# A nanobody against a cyanobacterial VapC toxin

The site on this cyanobacterial VapC family toxin posed a mixed chemical problem. Small aliphatic side chains lay among glutamines on a helical face, beside loops with exposed backbone. A binder had to cover the hydrophobic patch while still supplying hydrogen-bond partners to the polar groups around it.

Target sequence: MPRYILDTDHISLLLGGHQPTRDRVFQSLSDCQITVISVQEVFNGWTGRLGSNNERIAVYERLYITTQLFQRITIVNYDEVADQVYQQIIQANSNLAKRRIENDIRIAAIALANQATIVTRNYRDFNLVPGLQIEDWSL

Starting nanobody: DVQLQASGGGSVQAGGSLRLSCVASQNTSDFYLVGWYRQVPGSQRERVALIYLELIIYAGSVEGRFTISRDNAKNSIYLQMNNLKPEDSAVYYCRANDKGQYWGQGTQVTVSS

This is the structural model for those sequences.
């Protein structure tokens, strides 16, 4: 049974109305999930913009719309197994810690622990994780 | 293109043992991840045991009773199942990942009380 985890970039595409991403997600909606790591990244991105623009209403409107999406899609937690897999990835290749991609590696660990394919535009970083299945639905 | 063939299931009384085997069509040293999963009708497939690189993980319900291993010389992945319980009854599937993800067809384990 296929399971897909959408990376943060695909969540942004979905929220922005990107048609190829929306079409592919709707074809497999019951098999699509996101991680709590991506929830963290989306919220950090919007809250960080509160200090850098003068349109706070628009930022909070985007946060509100985003919470509506998160209520309709399964969110996969970062648990002890995912953390063990994360630590093993870093132990096997300590150079990954130098790339400042810790969140990407945590998302990868969740996917490996849950036998899921990562759906992302960031093949470059995710391809460094041994055993990970990667697809790009943005094309 | 990788084929995984799971075998070794059967019926056993509670407290008994079984050893599951999963033979790969290519060298198992190429897999970064191997695992055993199980499924009962109407439930999701659950992880039983996993080897990822040097990491070995067991589901809490089987820890101390089951042992995952692999023998790359025989292109095989094993699950030694001791002190079996009726709740261990399920179809067991092997899994392996290199750049792809592969599943065996499953082998039935039935544990009677």
């Amino acid at each position: 049974m296929p399971r897909y985890i959408l990376d943060t970039d695909h969540i942004s595409l979905l929220l922005g109305g990107h048609q190829p991403t929306r079409d592919r997600v709707f074809q497999s909606l019951s098999d699509c999930q996101i991680t709590v790591i991506s929830v963290q990244e989306v919220f950090n991105g919007w809250t960080g913009r509160l200090g850098s623009n003068n349109e706070r209403i628009a930022v909070y409107e985007r946060l509100y719309i985003t919470t509506q999406l998160f209520q309709r899609i399964t969110i996969v937690n970062y648990d002890e197994v995912a953390d063990q897999v994360y630590q093993q990835i870093i132990q096997a290749n300590s150079n990954l810690a130098k790339r400042r991609i810790e969140n990407d590696i945590r998302i990868a660990a969740i996917a490996l622990a849950n036998q899921a394919t990562i759906v992302t535009r960031n093949y470059r970083d995710f391809n460094l994780v041994p055993g990970l299945q990667i697809e790009d639905w943005s094309l | 293109d990788v084929q995984l063939q799971a075998s070794g299931g059967g019926s056993v009384q509670a407290g008994g043992s079984l050893r599951l085997s999963c033979v790969a069509s290519q060298n198992t040293s190429d897999f970064y991840l191997v695992g055993w999963y199980r499924q009962v009708p109407g439930s999701q497939r659950e992880r039983v045991a996993l080897i990822y690189l040097e990491l070995i993980i067991y589901a809490g319900s089987v820890e101390g009773r089951f042992t995952i291993s692999r023998d790359n010389a025989k292109n095989s992945i094993y699950l030694q199942m001791n002190n079996l319980k009726p709740e261990d009854s399920a179809v067991y599937y092997c899994r392996a990942n290199d750049k792809g993800q592969y599943w065996g067809q499953g082998t039935q384990v039935t544990v009677s009380s």

Nothing was tested at the bench; all structures and effects on binding were predicted by a model. Residues are numbered sequentially along each chain, without an antibody numbering scheme.

In the starting design, the binder's CDR2 lay across the target helix bearing Val81, Gln84, Val85 and Gln88, while CDR3 and framework residues met the target around Gln115 and Gly131. This design was the first lead, and each mutant was built from and compared with the current lead.

## Gln101 to Ile

The binder's Gln101, in CDR3, touched target Gln115 and Gln133 and hydrogen-bonded to both. Gln101 to Ile was predicted to disfavor binding. The mutant could not be placed reliably on the target. Isoleucine has no side-chain amide, so it probably could not replace the bond to the Gln115 backbone.

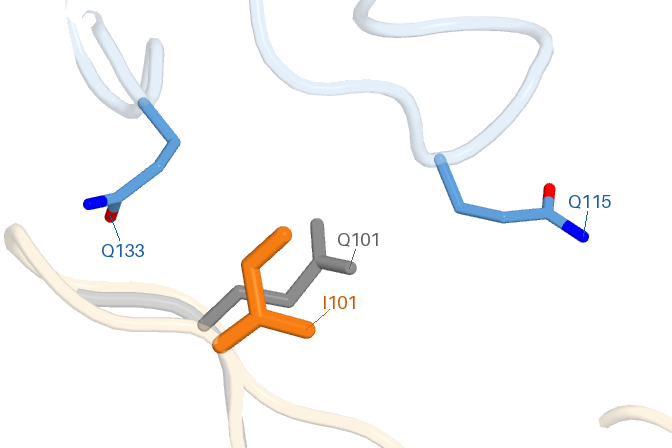
Gln101 to Ile beside target Gln115 and Gln133, with the old side chain gray, the new one orange and target residues blue. The close-ups each come from a single predicted structure, whose polar contacts are dashed; the text counts only contacts that most of the models share.

## Val34 to Ile and Leu53 to Ile

Binder Val34, in CDR1, had no lasting contact with the target, while Leu53, in CDR2, rested against target Gln88 and Pro130. With both changed to Ile, predicted affinity rose, and this mutant became the current lead.

Ile53 kept the same partners, and Ile34 stayed out of the interface. Binder Glu54 gained a backbone hydrogen bond to target Gln88, while Lys99 lost its own to Gln133. A subtle resettling of CDR2 may have helped, but neither mutation could be credited alone.

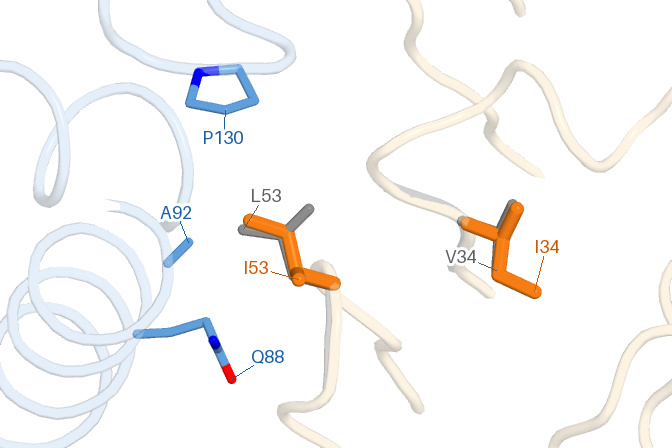
Leu53 to Ile and Val34 to Ile, with target Gln88, Ala92 and Pro130.

## Tyr52 to Lys and Gly100 to Glu

Binder Tyr52, in CDR2, contacted target Val85, Gln88, Ile89, Leu112 and Pro130 and hydrogen-bonded to the Pro130 backbone. Gly100, in CDR3, bonded through its backbone to target Gln133. Given Lys52 and Glu100, the binder was expected to bind far worse. No dependable binding mode emerged. Burying a charge in the hydrophobic patch was a plausible cause, though replacing glycine could also have strained CDR3.

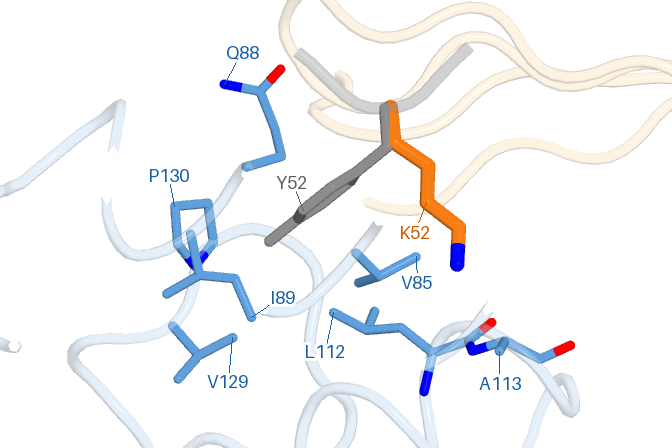
Tyr52 to Lys, laid onto the earlier design's pose, with target residues including Val85, Ile89, Leu112 and Pro130.

## Leu55 to Glu and Gln101 to Leu

Binder Leu55, in CDR2, lay against target Gln84, Val85 and Gln88, and Gln101 bonded to Gln115 and Gln133. Leu55 to Glu with Gln101 to Leu strongly disfavored binding in the prediction. The placement was again uncertain. The pair put a charge at a hydrophobic contact and a hydrocarbon at a polar one, and either mismatch could have hurt.

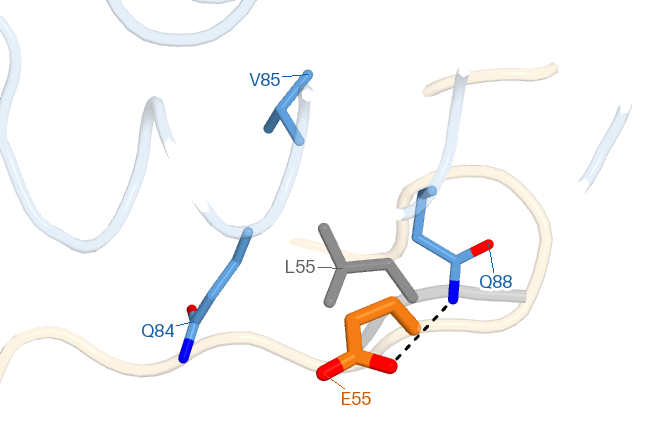
Leu55 to Glu beside target Gln84, Val85 and Gln88.

## Glu54 to Lys

Binder Glu54, in CDR2, engaged target Gln88 only through its backbone. With Lys here, computed affinity rose, and the mutant became the current lead. The backbone bond remained and no new contact appeared, so the contacts did not explain the gain. Longer-range electrostatics may have favored the reversed charge.

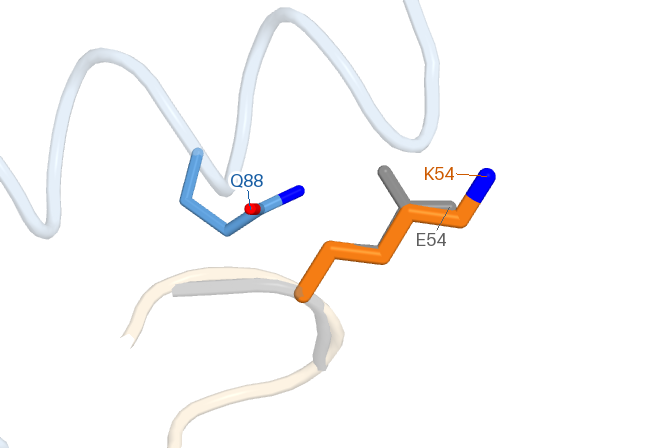
Glu54 to Lys beside target Gln88.

## Asn97 to Val and Gln101 to Leu

In the binder's CDR3, Asn97 hydrogen-bonded to the backbone of target Gly131, and Gln101 to that of Gln115. Given Val97 and Leu101, the binder was predicted to bind worse.

Val97 still touched Gly131 and Leu101 touched Gln133, but their hydrogen bonds were gone. Binder Ile57, Arg95 and Trp103 also lost contacts, although Lys99 regained its bond to Gln133. Hydrophobic contact apparently did not make up for the amides.

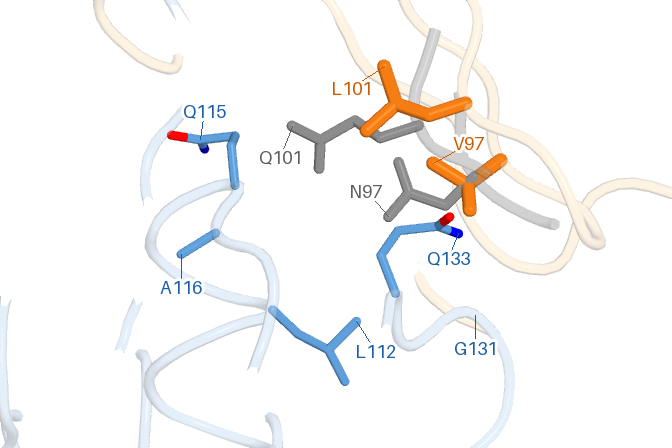
Gln101 to Leu and Asn97 to Val, with target residues including Gln115, Gly131 and Gln133.

## Leu33 to Lys and Tyr52 to Trp

Binder Leu33, in CDR1, grazed target Leu112, while Tyr52 covered the hydrophobic patch and bonded to Pro130. Leu33 to Lys with Tyr52 to Trp was predicted to disfavor binding strongly. The model found no convincing arrangement. Tryptophan is bulkier and lacks the hydroxyl, and lysine brought a charge near Leu112, so both were suspects.

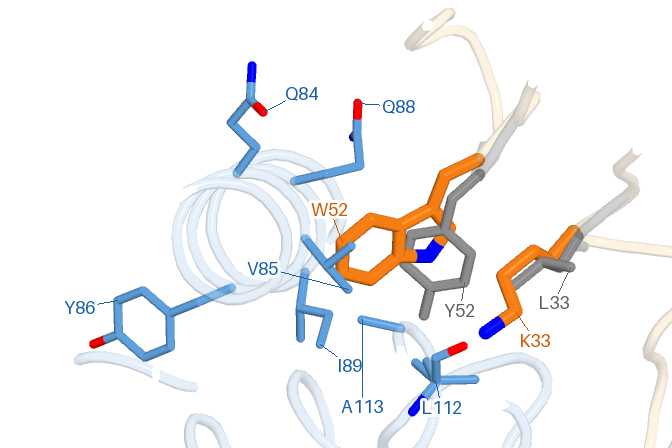
Tyr52 to Trp and Leu33 to Lys, laid onto the earlier design's pose, with target residues including Val85, Ile89 and Leu112.

## Leu55 to Ser

Binder Leu55 covered target Gln84, Val85 and Gln88, with a backbone bond to Gln88. With Ser in its place, predicted affinity fell sharply.

Ser55 added a hydrogen bond to Gln88 but no longer reached Gln84 or Val85. Binder Tyr52, Asn97 and Gln101 each lost contact too, while Lys99 bonded to Gln133. This single mutation suggested that hydrophobic coverage mattered more here than extra hydrogen bonding, consistent with the Glu55 mutant.

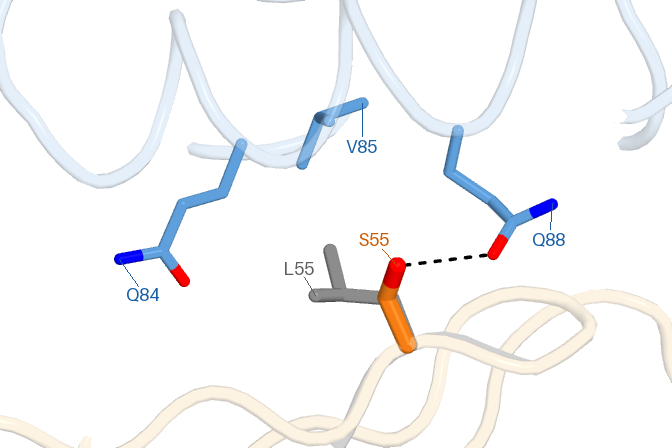
Leu55 to Ser beside target Gln84, Val85 and Gln88.

## Ile53 to Val and Arg95 to Lys

In the current lead, Ile53 touched target Gln88, Ala92 and Pro130. Binder Arg95, in CDR3, lay against target Gln115 and bonded to the Leu112 backbone. Given Val53 and Lys95, the binder was expected to bind much worse.

Val53 reached only Gln88, and Lys95 merely brushed Gln115. Binder Lys54, Ile57 and Gln101 also lost interactions. The shorter side chains may have loosened the interface, though their shares could not be separated.

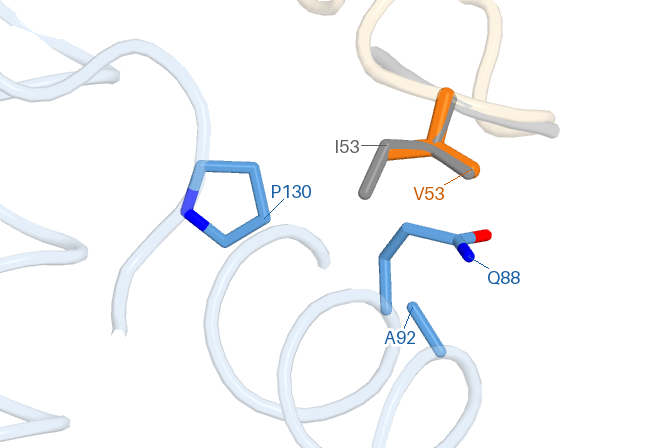
Ile53 to Val beside target Gln88, Ala92 and Pro130.

## Arg95 to Gln and Asp98 to Gly

Binder Arg95 engaged target Leu112 and Gln115, while Asp98, also in CDR3, only skimmed Gly131 and Leu132. Arg95 to Gln with Asp98 to Gly was predicted to favor binding, and the mutant became the current lead.

Gln95 hardly reached Gln115, Gly98 hardly reached Gln133, and binder Gln101 lost its backbone bond to Gln133. The contacts therefore did not explain the gain. Removing charges may have eased desolvation, or glycine may have relaxed the loop. Arginine's bond to Leu112 was evidently dispensable in this combination.

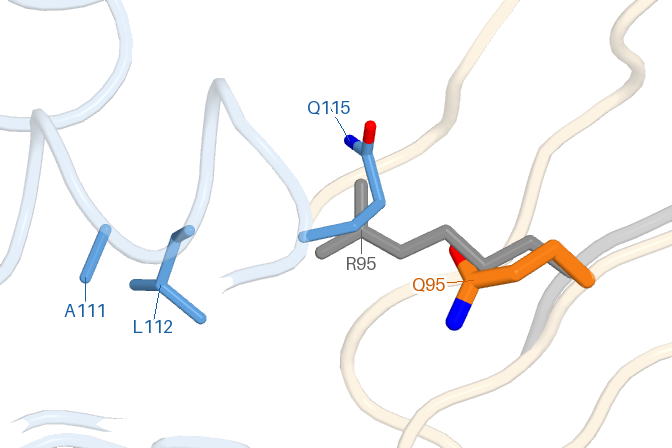
Arg95 to Gln beside target Ala111, Leu112 and Gln115.

## Ile57 to Leu and Gln101 to Thr

Binder Ile57, in CDR2, sat against target Val81 and Gln84, while Gln101 bonded to Gln115 and touched Gln133. With Leu57 and Thr101, computed affinity fell. Leu57 kept both partners, but Thr101 retained only faint contact with Gln133. Threonine, though polar, was probably too short to reach Gln115.

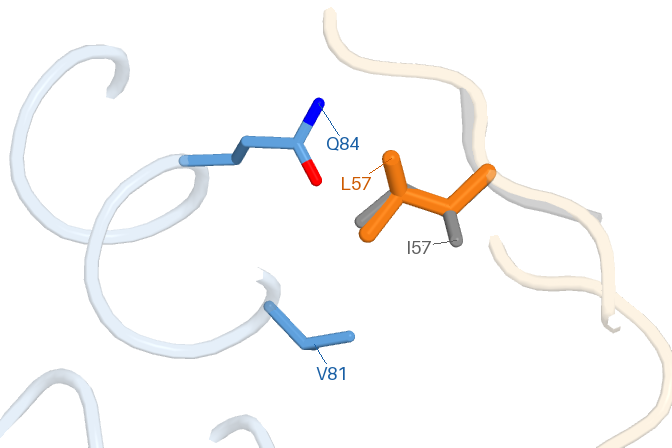
Ile57 to Leu beside target Val81 and Gln84.

## Tyr32 to Leu and Ile57 to Arg

Binder Tyr32, in CDR1, lay over target Pro130 and Gly131, and Ile57 over Val81 and Gln84. Given Leu32 and Arg57, the binder was predicted to bind worse.

Leu32 kept its partners. Arg57 formed a salt bridge with target Glu80 and a hydrogen bond to Gln84 but left Val81, and binder Asn97 and Gln101 lost some packing. The new polar bonds, probably solvent-exposed, did not appear to repay these losses.

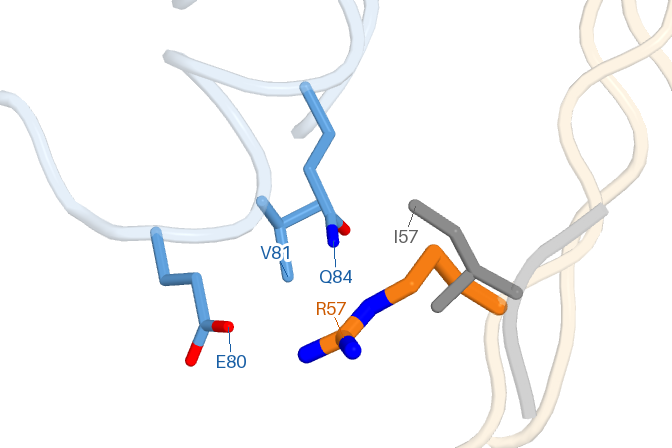
Ile57 to Arg beside target Glu80, Val81 and Gln84.

## Leu33 to Phe and Gly98 to Thr

Binder Leu33 now rested against target Leu112, and Gly98 lightly touched Gln133. Leu33 to Phe with Gly98 to Thr strongly disfavored binding in the model.

Phe33 still met Leu112 and Thr98 grazed Gly131 and Gln133, but binder Tyr52 lost its packing against Pro130. The larger ring may have crowded Tyr52, or threonine may have constrained CDR3.

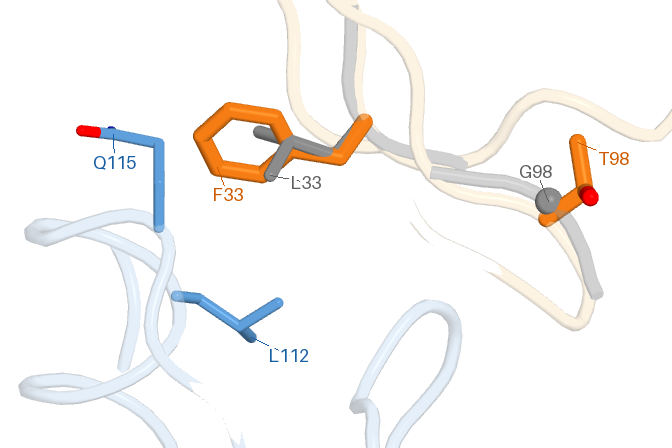
Leu33 to Phe and Gly98 to Thr, with target Leu112 and Gln115.

## Asn97 to Leu

Binder Asn97 touched target Gly131 and bonded to its backbone. With Leu here, predicted affinity dropped steeply.

Leu97 made only glancing contact with Leu112, Gly131 and Gln133, and binder Gln101 lost its hold on Gln115 and Gln133. Since leucine is similar in size, the missing amide was the likely cause, in line with the Val97 mutant. Asn97 may have anchored CDR3 as a whole.

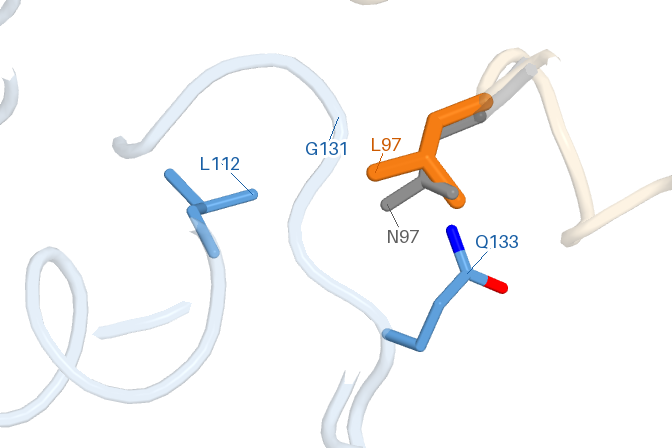
Asn97 to Leu beside target Leu112, Gly131 and Gln133.

## Tyr32 to Ser and Ile57 to Leu

Binder Tyr32 covered target Pro130 and Gly131, and Ile57 covered Val81 and Gln84. Given Ser32 and Leu57, the binder was expected to bind about as well as before, and the current lead was retained.

Ser32 kept only Pro130 and Leu57 only Val81. Unless the mutations offset each other, both positions had some tolerance. This also pointed toward Thr101 as the liability in the earlier Leu57 mutant.

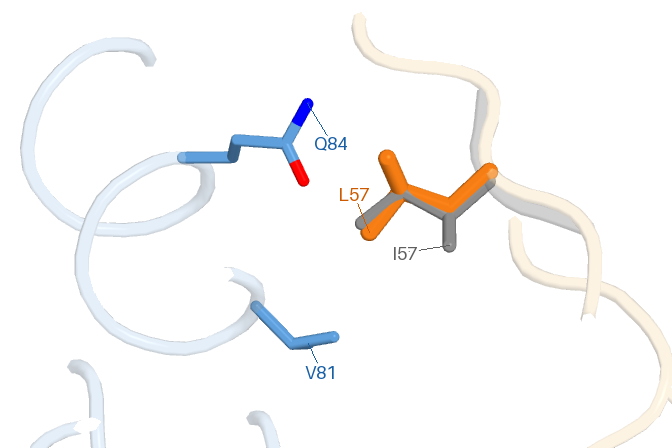
Ile57 to Leu beside target Val81 and Gln84.

## The final design and what the target favored

The best design carried Val34 to Ile, Leu53 to Ile, Glu54 to Lys, Arg95 to Gln and Asp98 to Gly. It was predicted to bind far better than the start, with a confidently modelled interface.

Final nanobody: DVQLQASGGGSVQAGGSLRLSCVASQNTSDFYLIGWYRQVPGSQRERVALIYIKLIIYAGSVEGRFTISRDNAKNSIYLQMNNLKPEDSAVYYCQANGKGQYWGQGTQVTVSS

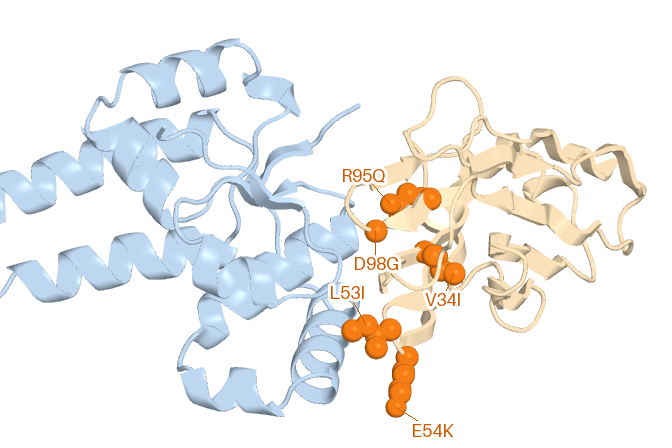
The final complex, with the target pale blue, the binder pale orange and side chains that differ from the start as orange spheres.

The predictions favored hydrophobic coverage from the binder's CDR2: Tyr52 over target Val85, Ile89 and Leu112 with a bond to Pro130, Ile53 against Pro130, Leu55 over Val85, and an aliphatic residue at 57 against Val81. In CDR3 they favored the amides of Asn97 and Gln101, bonded to the backbones of target Gly131 and Gln115. Single mutations supported Leu55, Asn97 and Gln101 most directly. The binder's framework residues Tyr37, Arg47 and Trp103 also held the target throughout the Val81, Ala113 and Gln115 region but were never varied.

Lys was preferred to Glu at binder position 54, Gln95 and Gly98 were favored as a pair, and position 32 appeared tolerant. On paired evidence only, the predictions argued against charge or extra bulk at 33 and 52, and against shortening 53. Most clearly, they disfavored trading hydrophobic cover at 55 for polar bonds, or replacing the amides at 97 and 101 with hydrocarbon.